# Substitutions in a minibinder against the toxin RelE

The target is the bacterial addiction module toxin RelE.

Target sequence: MSYQVEIAPAAVRQIKKLTPDIQQQVVQRLEELALEPRPDGVVKLSGSNSLYRVRLGAYRIIYQIQDNLLLVTVVKVGHRRDVYR

Starting binder sequence: PPSREEVERAYREARAYIEHVDGFLGLPLSTKGLADQARFVERSSQEIAAVIDSRFIEEARRAVSEARDPREALRGLKVILQELYRQARAMLGL

The predicted pose of the binder on its target:
Amino acid sequence: MSYQVEIAPAAVRQIKKLTPDIQQQVVQRLEELALEPRPDGVVKLSGSNSLYRVRLGAYRIIYQIQDNLLLVTVVKVGHRRDVYR
Amino acid sequence: PPSREEVERAYREARAYIEHVDGFLGLPLSTKGLADQARFVERSSQEIAAVIDSRFIEEARRAVSEARDPREALRGLKVILQELYRQARAMLGL
Repeated sequence: MSYQVEIAPAAVRQIKKLTPDIQQQVVQRLEELALEPRPDGVVKLSGSNSLYRVRLGAYRIIYQIQDNLLLVTVVKVGHRRDVYR
Repeated sequence: PPSREEVERAYREARAYIEHVDGFLGLPLSTKGLADQARFVERSSQEIAAVIDSRFIEEARRAVSEARDPREALRGLKVILQELYRQARAMLGL
């Protein structure tokens, strides 16, 4: 059973700024999240919104999981130096 | 009838989702990935339509259900969002 993956407007803008190679890697990572939303290495960031973070090289993908809806919402894709803020 | 604030929000959202569709079409998403986004945009278009012109609620559903593939669905939703944007703009007197 796979999750639906939605990409929020801010995340789309952030992905579009990346090189085509990194964009493909991001898309591949999102497809993996659809199959397993809590992969090895995932970090849970906040309790109230069920925010999670996974690593992709120098970048991080921040997303929300709604298990009752089988839904992953990608909120932010950013360079690791931006996510430390 | 919707308040001016509700129309202003729908106006901004319609413009944002027109750009959002263009964003999806420019990403290297798979067929499943694009289908997920088409359903996302369909839902958002219906929320905007509920404020601006409820006839577009069914048109948004049909744009997805009748499309041959998700790219066609997204392009059809963009046309609907552009019309909702024009109507919202007119309602605001812009």

All structures here are computed, and every binding outcome is inferred from them rather than measured.

## 1. p.Leu27Val and p.Arg39Lys

The starting design is the first incumbent, or best design so far. Its loop residue Leu27 rests against target Ile15 and Lys16, while Arg39 in helix 2 grazes target Gln4. The p.Leu27Val, p.Arg39Lys variant is predicted to lose much of its affinity.

Both new residues keep those partners. Elsewhere, binder Leu29 gains target Ile7 and binder Phe40 gains target Gln4 and Leu71, but the salt bridge from binder Arg43 to target Glu6 disappears. The binder may settle less favorably, though neither substitution can be singled out.

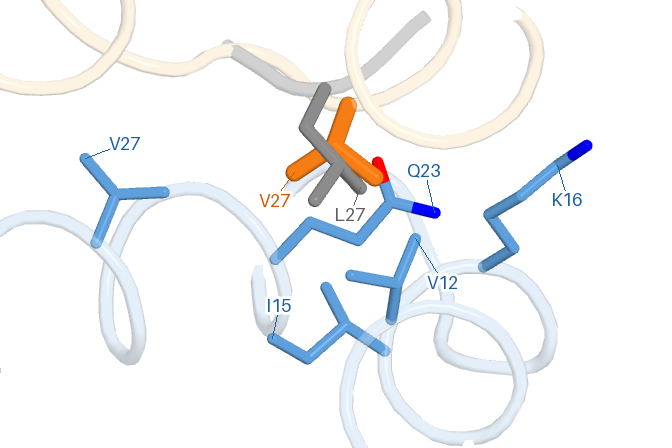
p.Leu27Val, with the old side chain gray, the new one orange, and target residues including Ile15 and Lys16 blue. Throughout, dashed lines are the polar contacts of just the one model drawn; the text follows the consensus of the predictions, so the two can differ.

## 2. p.Pro28Tyr

Pro28, in the binder's loop, lies against target Gln23, Gln24 and Val27. Following p.Pro28Tyr, the complex shows severely impaired predicted binding. No reliable docking arrangement emerges. Proline's compact ring may both brace the loop and fit this target helix in a way that bulky tyrosine cannot.

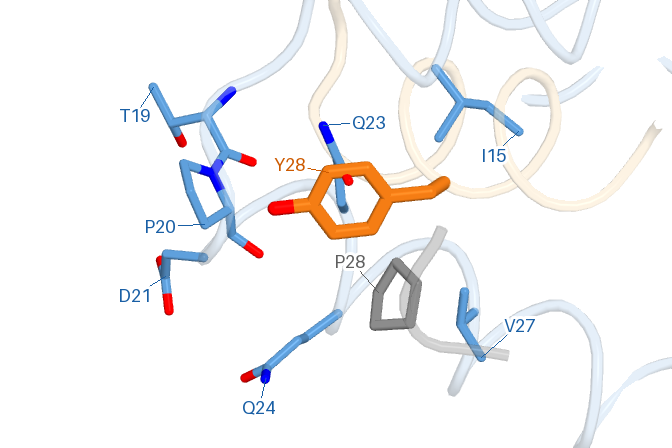
p.Pro28Tyr, overlaid on the incumbent's pose, near target Gln23, Gln24 and Val27.

## 3. p.Phe24Gln, p.Lys32Ser and p.Phe40Asn

Binder Phe24 in helix 1 touches target Val12. In helix 2, Lys32 hydrogen-bonds to the backbone of target Tyr3, and Phe40 leans on target Glu6. The triple variant is expected to bind far worse. Its placement is uncertain, but trading aromatic rings for smaller polar groups and shortening the lysine plausibly removes both packing and hydrogen bonding.

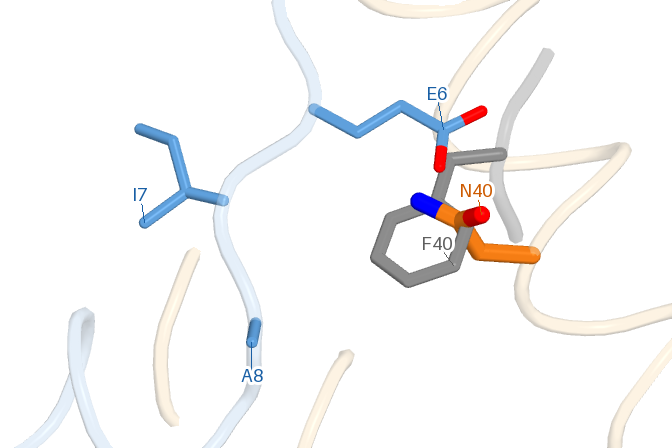
p.Phe40Asn, superimposed on the incumbent's pose, beside target Glu6, Ile7 and Ala8.

## 4. p.Tyr17Phe

Binder Tyr17, in helix 1, has no persistent contact with RelE. Per the model, p.Tyr17Phe probably enhances recognition of the target, and the variant becomes the incumbent. Phe17 also lacks a steady partner, so contacts do not explain the gain. Removing the hydroxyl might improve the binder's own packing.

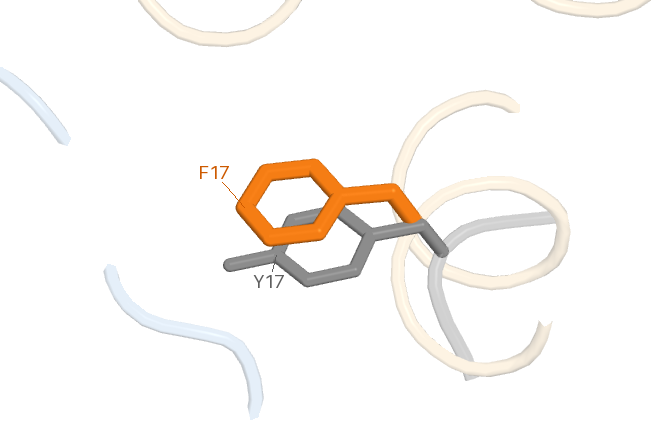
p.Tyr17Phe, with no target residue near enough to be drawn.

## 5. p.Leu27Lys, p.Pro28Leu and p.Arg43His

In the incumbent's loop, Leu27 meets target Val12, Ile15 and Lys16, and Pro28 meets target Gln23, Gln24 and Val27. Arg43 in helix 2 pairs with target Glu6. The binder with all three substitutions is expected to bind far less avidly than the incumbent. The model cannot place it reliably. A positive charge near target Lys16, a looser loop and a lost salt bridge could each contribute.

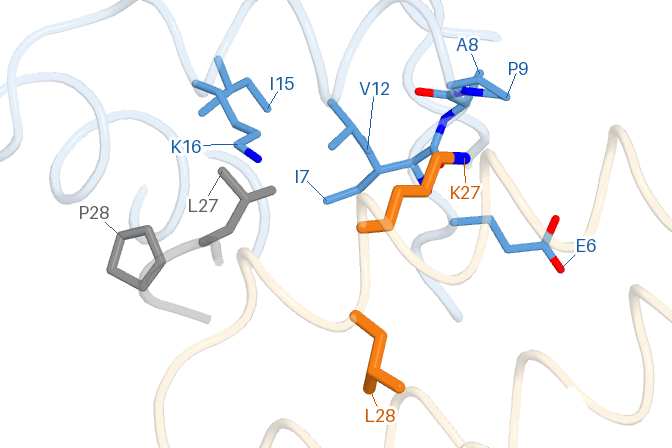
p.Leu27Lys and p.Pro28Leu, overlaid on the incumbent's pose, with target Val12, Ile15 and Lys16.

## 6. p.His20Phe and p.Asp36Ile

Binder His20 in helix 1 hydrogen-bonds to the backbone of target Ile7 and touches target Ala8, Pro9 and Val12. Asp36 in helix 2 hydrogen-bonds with target Gln4 and the backbone of target Val5. The prediction for this pair, in short: likely much worse binding. Phe20 retains only packing against target Pro9, and Ile36 only against target Gln4. Neither side chain can hydrogen-bond, which may leave the target strand's polar groups unsatisfied.

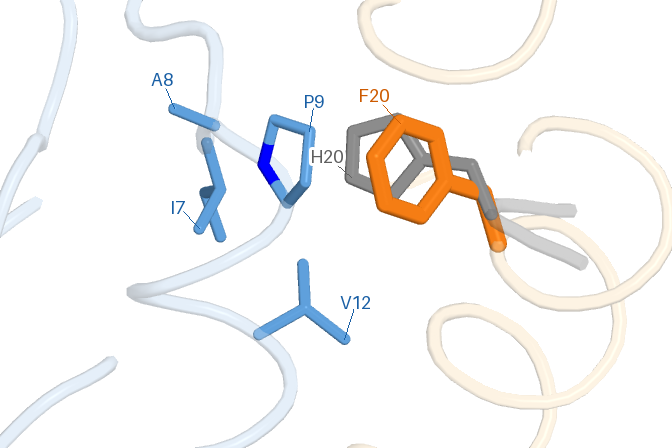
p.His20Phe beside target Ile7, Ala8, Pro9 and Val12.

## 7. p.Ser30Ala and p.Arg39Lys

Ser30 in the binder's loop hydrogen-bonds to target Glu31, and Arg39 in helix 2 now rests on target Gln4. The p.Ser30Ala, p.Arg39Lys variant is predicted to roughly keep the affinity of the incumbent, which stays in place. Both new residues merely brush those partners, so the serine's hydrogen bond appears dispensable. Tolerance of Lys39 also suggests that p.Leu27Val is the costlier change in variant 1.

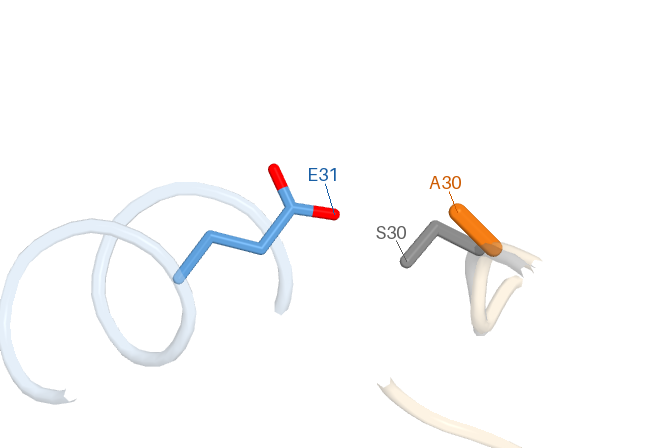
p.Ser30Ala next to target Glu31.

## 8. p.His20Leu and p.Ile57Ala

Binder His20 bonds to the backbone of target Ile7 and contacts target Ala8, Pro9 and Val12, whereas Ile57 in helix 3 has no stable target contact. In the model, the double variant probably binds better, and both substitutions carry forward.

Leu20 gives up the hydrogen bond but still touches target Pro9 and Val12, and Ala57 gains no partner. An aliphatic side chain may suit this nonpolar patch, although an indirect effect from position 57 is also possible.

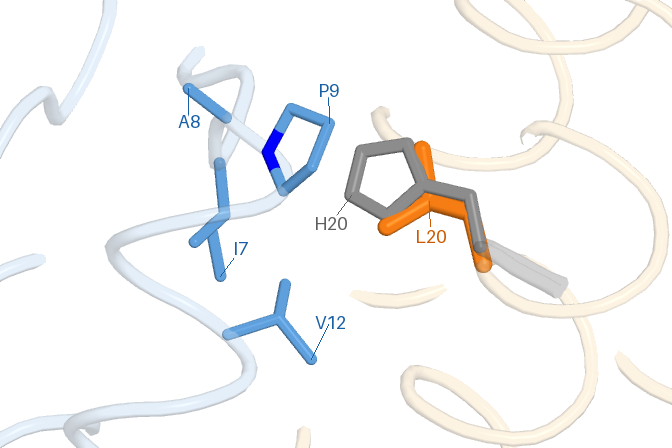
p.His20Leu with target Ile7, Ala8, Pro9 and Val12.

## 9. p.Leu27Tyr and p.Leu29Arg

In the binder's loop, Leu27 covers target Ile15 and Lys16, and Leu29 touches target Val27. Following p.Leu27Tyr and p.Leu29Arg, the complex shows greatly impaired computed binding. No dependable pose results. The leucines probably match this largely hydrophobic surface better than a broad phenol ring and a charged guanidinium group do.

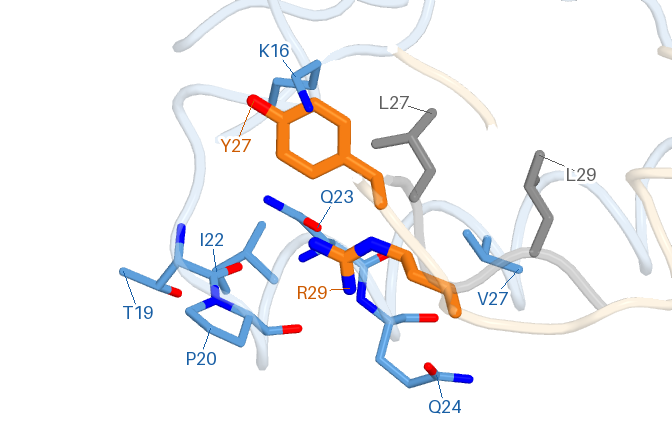
p.Leu27Tyr and p.Leu29Arg, superimposed on the incumbent's pose, near target Lys16, Gln23 and Val27.

## 10. p.Pro28Tyr and p.Phe40Lys

Binder Pro28 sits against target Gln23, Gln24 and Val27, and binder Phe40 against target Glu6. Per the model, these substitutions probably impair recognition severely. The binding geometry is unresolved. Lysine could in principle pair with target Glu6, but it does not rescue p.Pro28Tyr, which is already damaging alone.

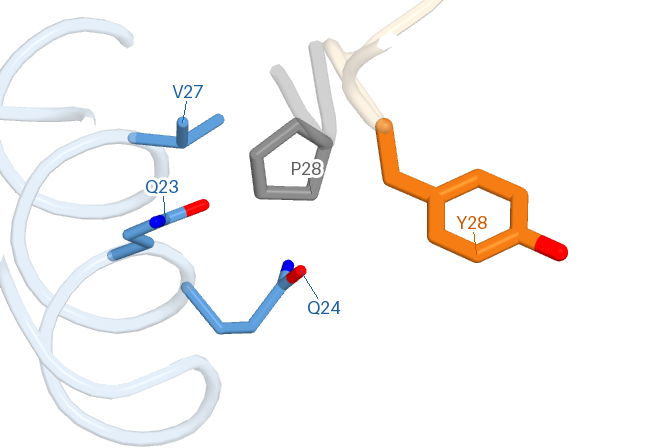
p.Pro28Tyr, placed on the incumbent's pose, beside target Gln23, Gln24 and Val27.

## 11. p.Pro28Gln, p.Ser30Trp and p.Asp36Asn

Binder Pro28 contacts target Gln23, Gln24 and Val27, binder Ser30 bonds to target Glu31, and binder Asp36 engages target Gln4 and Val5. With all three replaced, the binder should, by prediction, bind far less avidly than the incumbent. Its contacts cannot be assigned. Loss of the proline may suffice, though tryptophan's bulk and asparagine's different hydrogen bonding could add to the cost.

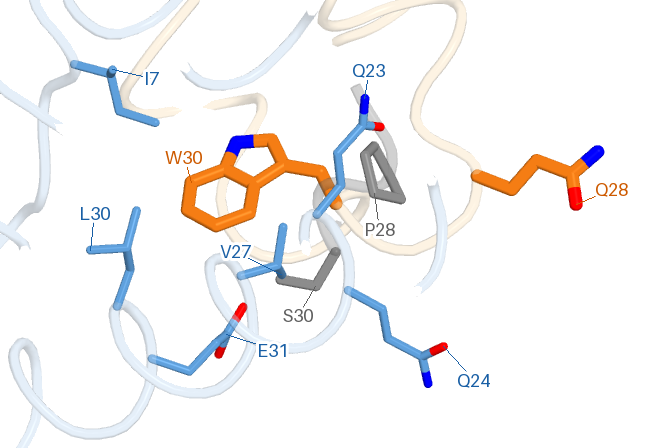
p.Ser30Trp and p.Pro28Gln near target Gln23, Gln24, Val27 and Glu31.

## 12. p.Leu20Lys and p.Pro28Leu

Binder Leu20 lies on target Pro9 and Val12, and binder Pro28 on target Gln23, Gln24 and Val27. In brief, the computed result is likely much worse binding. The model settles on no clear arrangement. Lysine would bring charge to a nonpolar patch, but removal of the proline is an equally plausible cause.

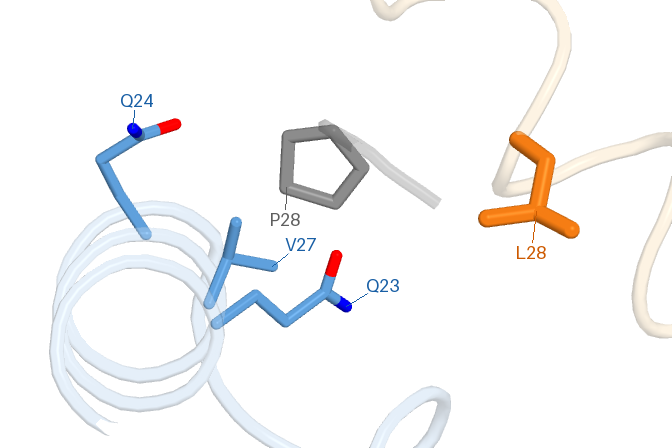
p.Pro28Leu, overlaid on the incumbent's pose, with target Gln23, Gln24 and Val27.

## 13. p.Lys32Asp and p.Gln37Met

Both residues in binder helix 2 hydrogen-bond to the target's backbone: Lys32 at target Tyr3, and Gln37 at target Val5 and Ile7. The p.Lys32Asp, p.Gln37Met variant is predicted to lose affinity sharply. It has no trustworthy docked position. Neither aspartate nor methionine normally donates a side-chain hydrogen bond, so the helix may lose its alignment with the target strand.

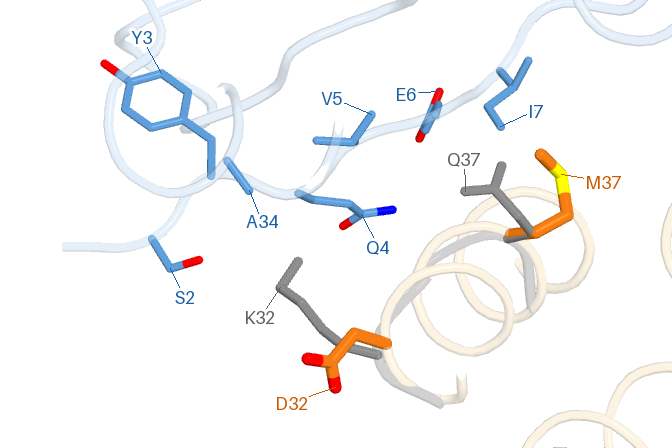
p.Gln37Met and p.Lys32Asp, superimposed on the incumbent's pose, along target Tyr3, Val5 and Ile7.

## 14. p.Leu20Ala, p.Ala57Arg and p.Ala90Gly

Binder Leu20 touches target Pro9 and Val12, while Ala57 in helix 3 and Ala90 in helix 4 make no lasting target contact. The triple variant is expected to bind better and becomes the incumbent.

Ala20 keeps only target Pro9, and Arg57 and Gly90 have no steady partners. However, binder Ala16 and Phe17 now reach target Pro9, and binder Phe24 reaches target Ile7. A smaller residue at position 20 may let helix 1 sit closer, although no variant isolates that effect.

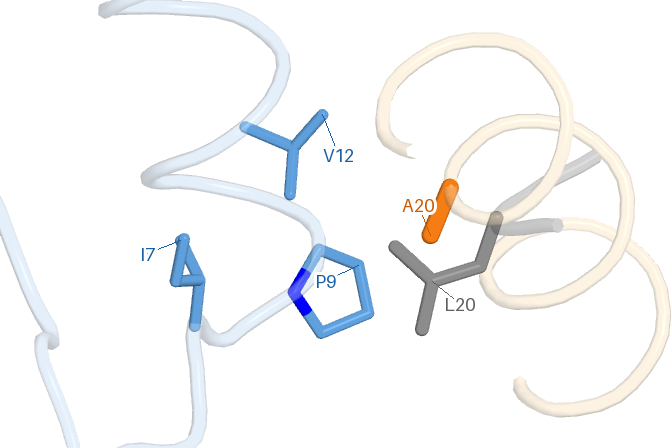
p.Leu20Ala beside target Ile7, Pro9 and Val12.

## 15. p.Phe17Trp, p.Leu27Thr and p.Lys32Tyr

Binder Phe17 meets target Pro9, binder Leu27 meets target Ile15, Lys16 and Gln23, and binder Lys32 bonds to the backbone of target Tyr3. Following these substitutions, the complex shows strongly impaired modelled binding. The pose is too uncertain to interpret. Crowding by tryptophan, reduced hydrophobic cover from threonine and loss of the lysine's amine are all candidate causes.

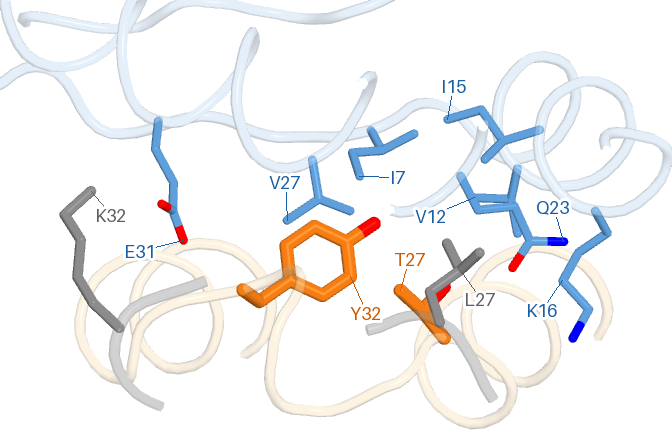
p.Leu27Thr and p.Lys32Tyr, placed on the incumbent's pose, with target Ile15, Lys16 and Gln23.

## 16. p.Gly23Trp and p.Phe40His

Binder Gly23 in helix 1 only skims target Val12 and Lys16, while binder Phe40 now spans target Glu6, Ile7, Ala8 and Pro9. Per the model, this pair probably impairs recognition greatly.

Trp23 lies against target Val12, Arg13 and Lys16. His40 keeps target Glu6 and Ile7 and hydrogen-bonds to the latter's backbone, but loses target Ala8 and Pro9. The added contacts apparently fail to offset either the lost nonpolar packing or strain from the large tryptophan.

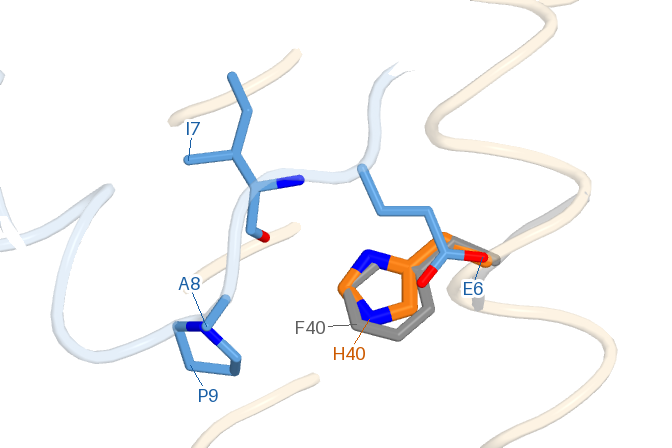
p.Phe40His with target Glu6, Ile7, Ala8 and Pro9.

## 17. p.Gln37Phe

Binder Gln37 hydrogen-bonds to the backbone of target Val5 and Ile7 and also presses against the latter. The binder with p.Gln37Phe is expected to bind far less avidly than the incumbent. No convincing complex is obtained. This isolated change suggests that the target strand needs the glutamine's amide, which a bulky nonpolar ring cannot replace.

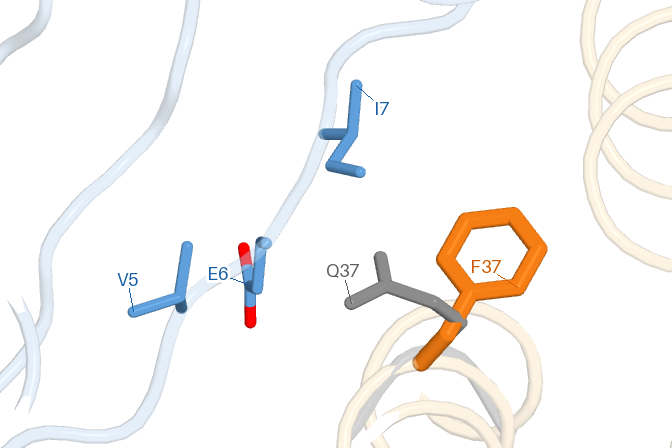
p.Gln37Phe, overlaid on the incumbent's pose, beside target Val5, Glu6 and Ile7.

## Final design and target preferences

Variant 14 is the best overall, with far better predicted binding than the start, from which it differs by p.Tyr17Phe, p.His20Ala, p.Ile57Arg and p.Ala90Gly.

Final binder sequence: PPSREEVERAYREARAFIEAVDGFLGLPLSTKGLADQARFVERSSQEIAAVIDSRFREEARRAVSEARDPREALRGLKVILQELYRQARGMLGL

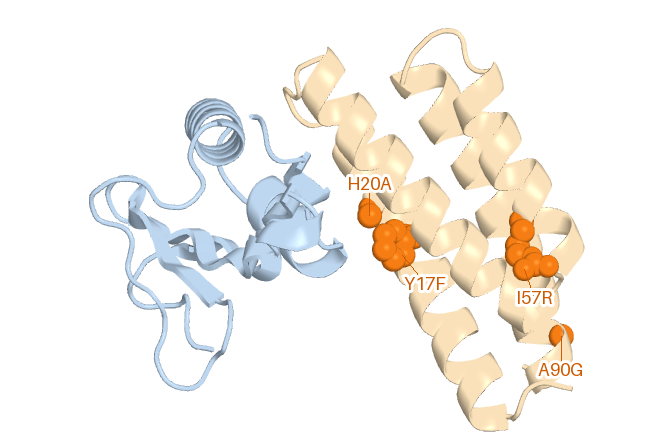
The final complex, with the target pale blue, the binder pale orange, and side chains that differ from the start as orange spheres.

Along the target's N-terminal strand, the predictions favor polar partners for the backbone, most clearly binder Gln37, supported by Lys32 and Asp36. Beside them, binder Phe40 covers target Glu6 through Pro9, and binder Arg43 forms a salt bridge with target Glu6.

Against the target's helices, they favor a nonpolar binder loop of Leu27, Pro28 and Leu29, with the strongest evidence for the proline. Binder Ser30 appears replaceable by alanine. Around target Pro9 and Val12, the favored binder has a small nonpolar residue at position 20, flanked by Ala16, Phe17 and Phe24, although the gains at position 20 always accompany changes outside the interface.

The predictions argue against replacing binder Pro28 or removing the amide of Gln37. Less directly, from combined substitutions, they disfavor charge on the nonpolar patches, other side chains at binder positions 27, 32 and 40, and large aromatic rings at positions 20 and 23.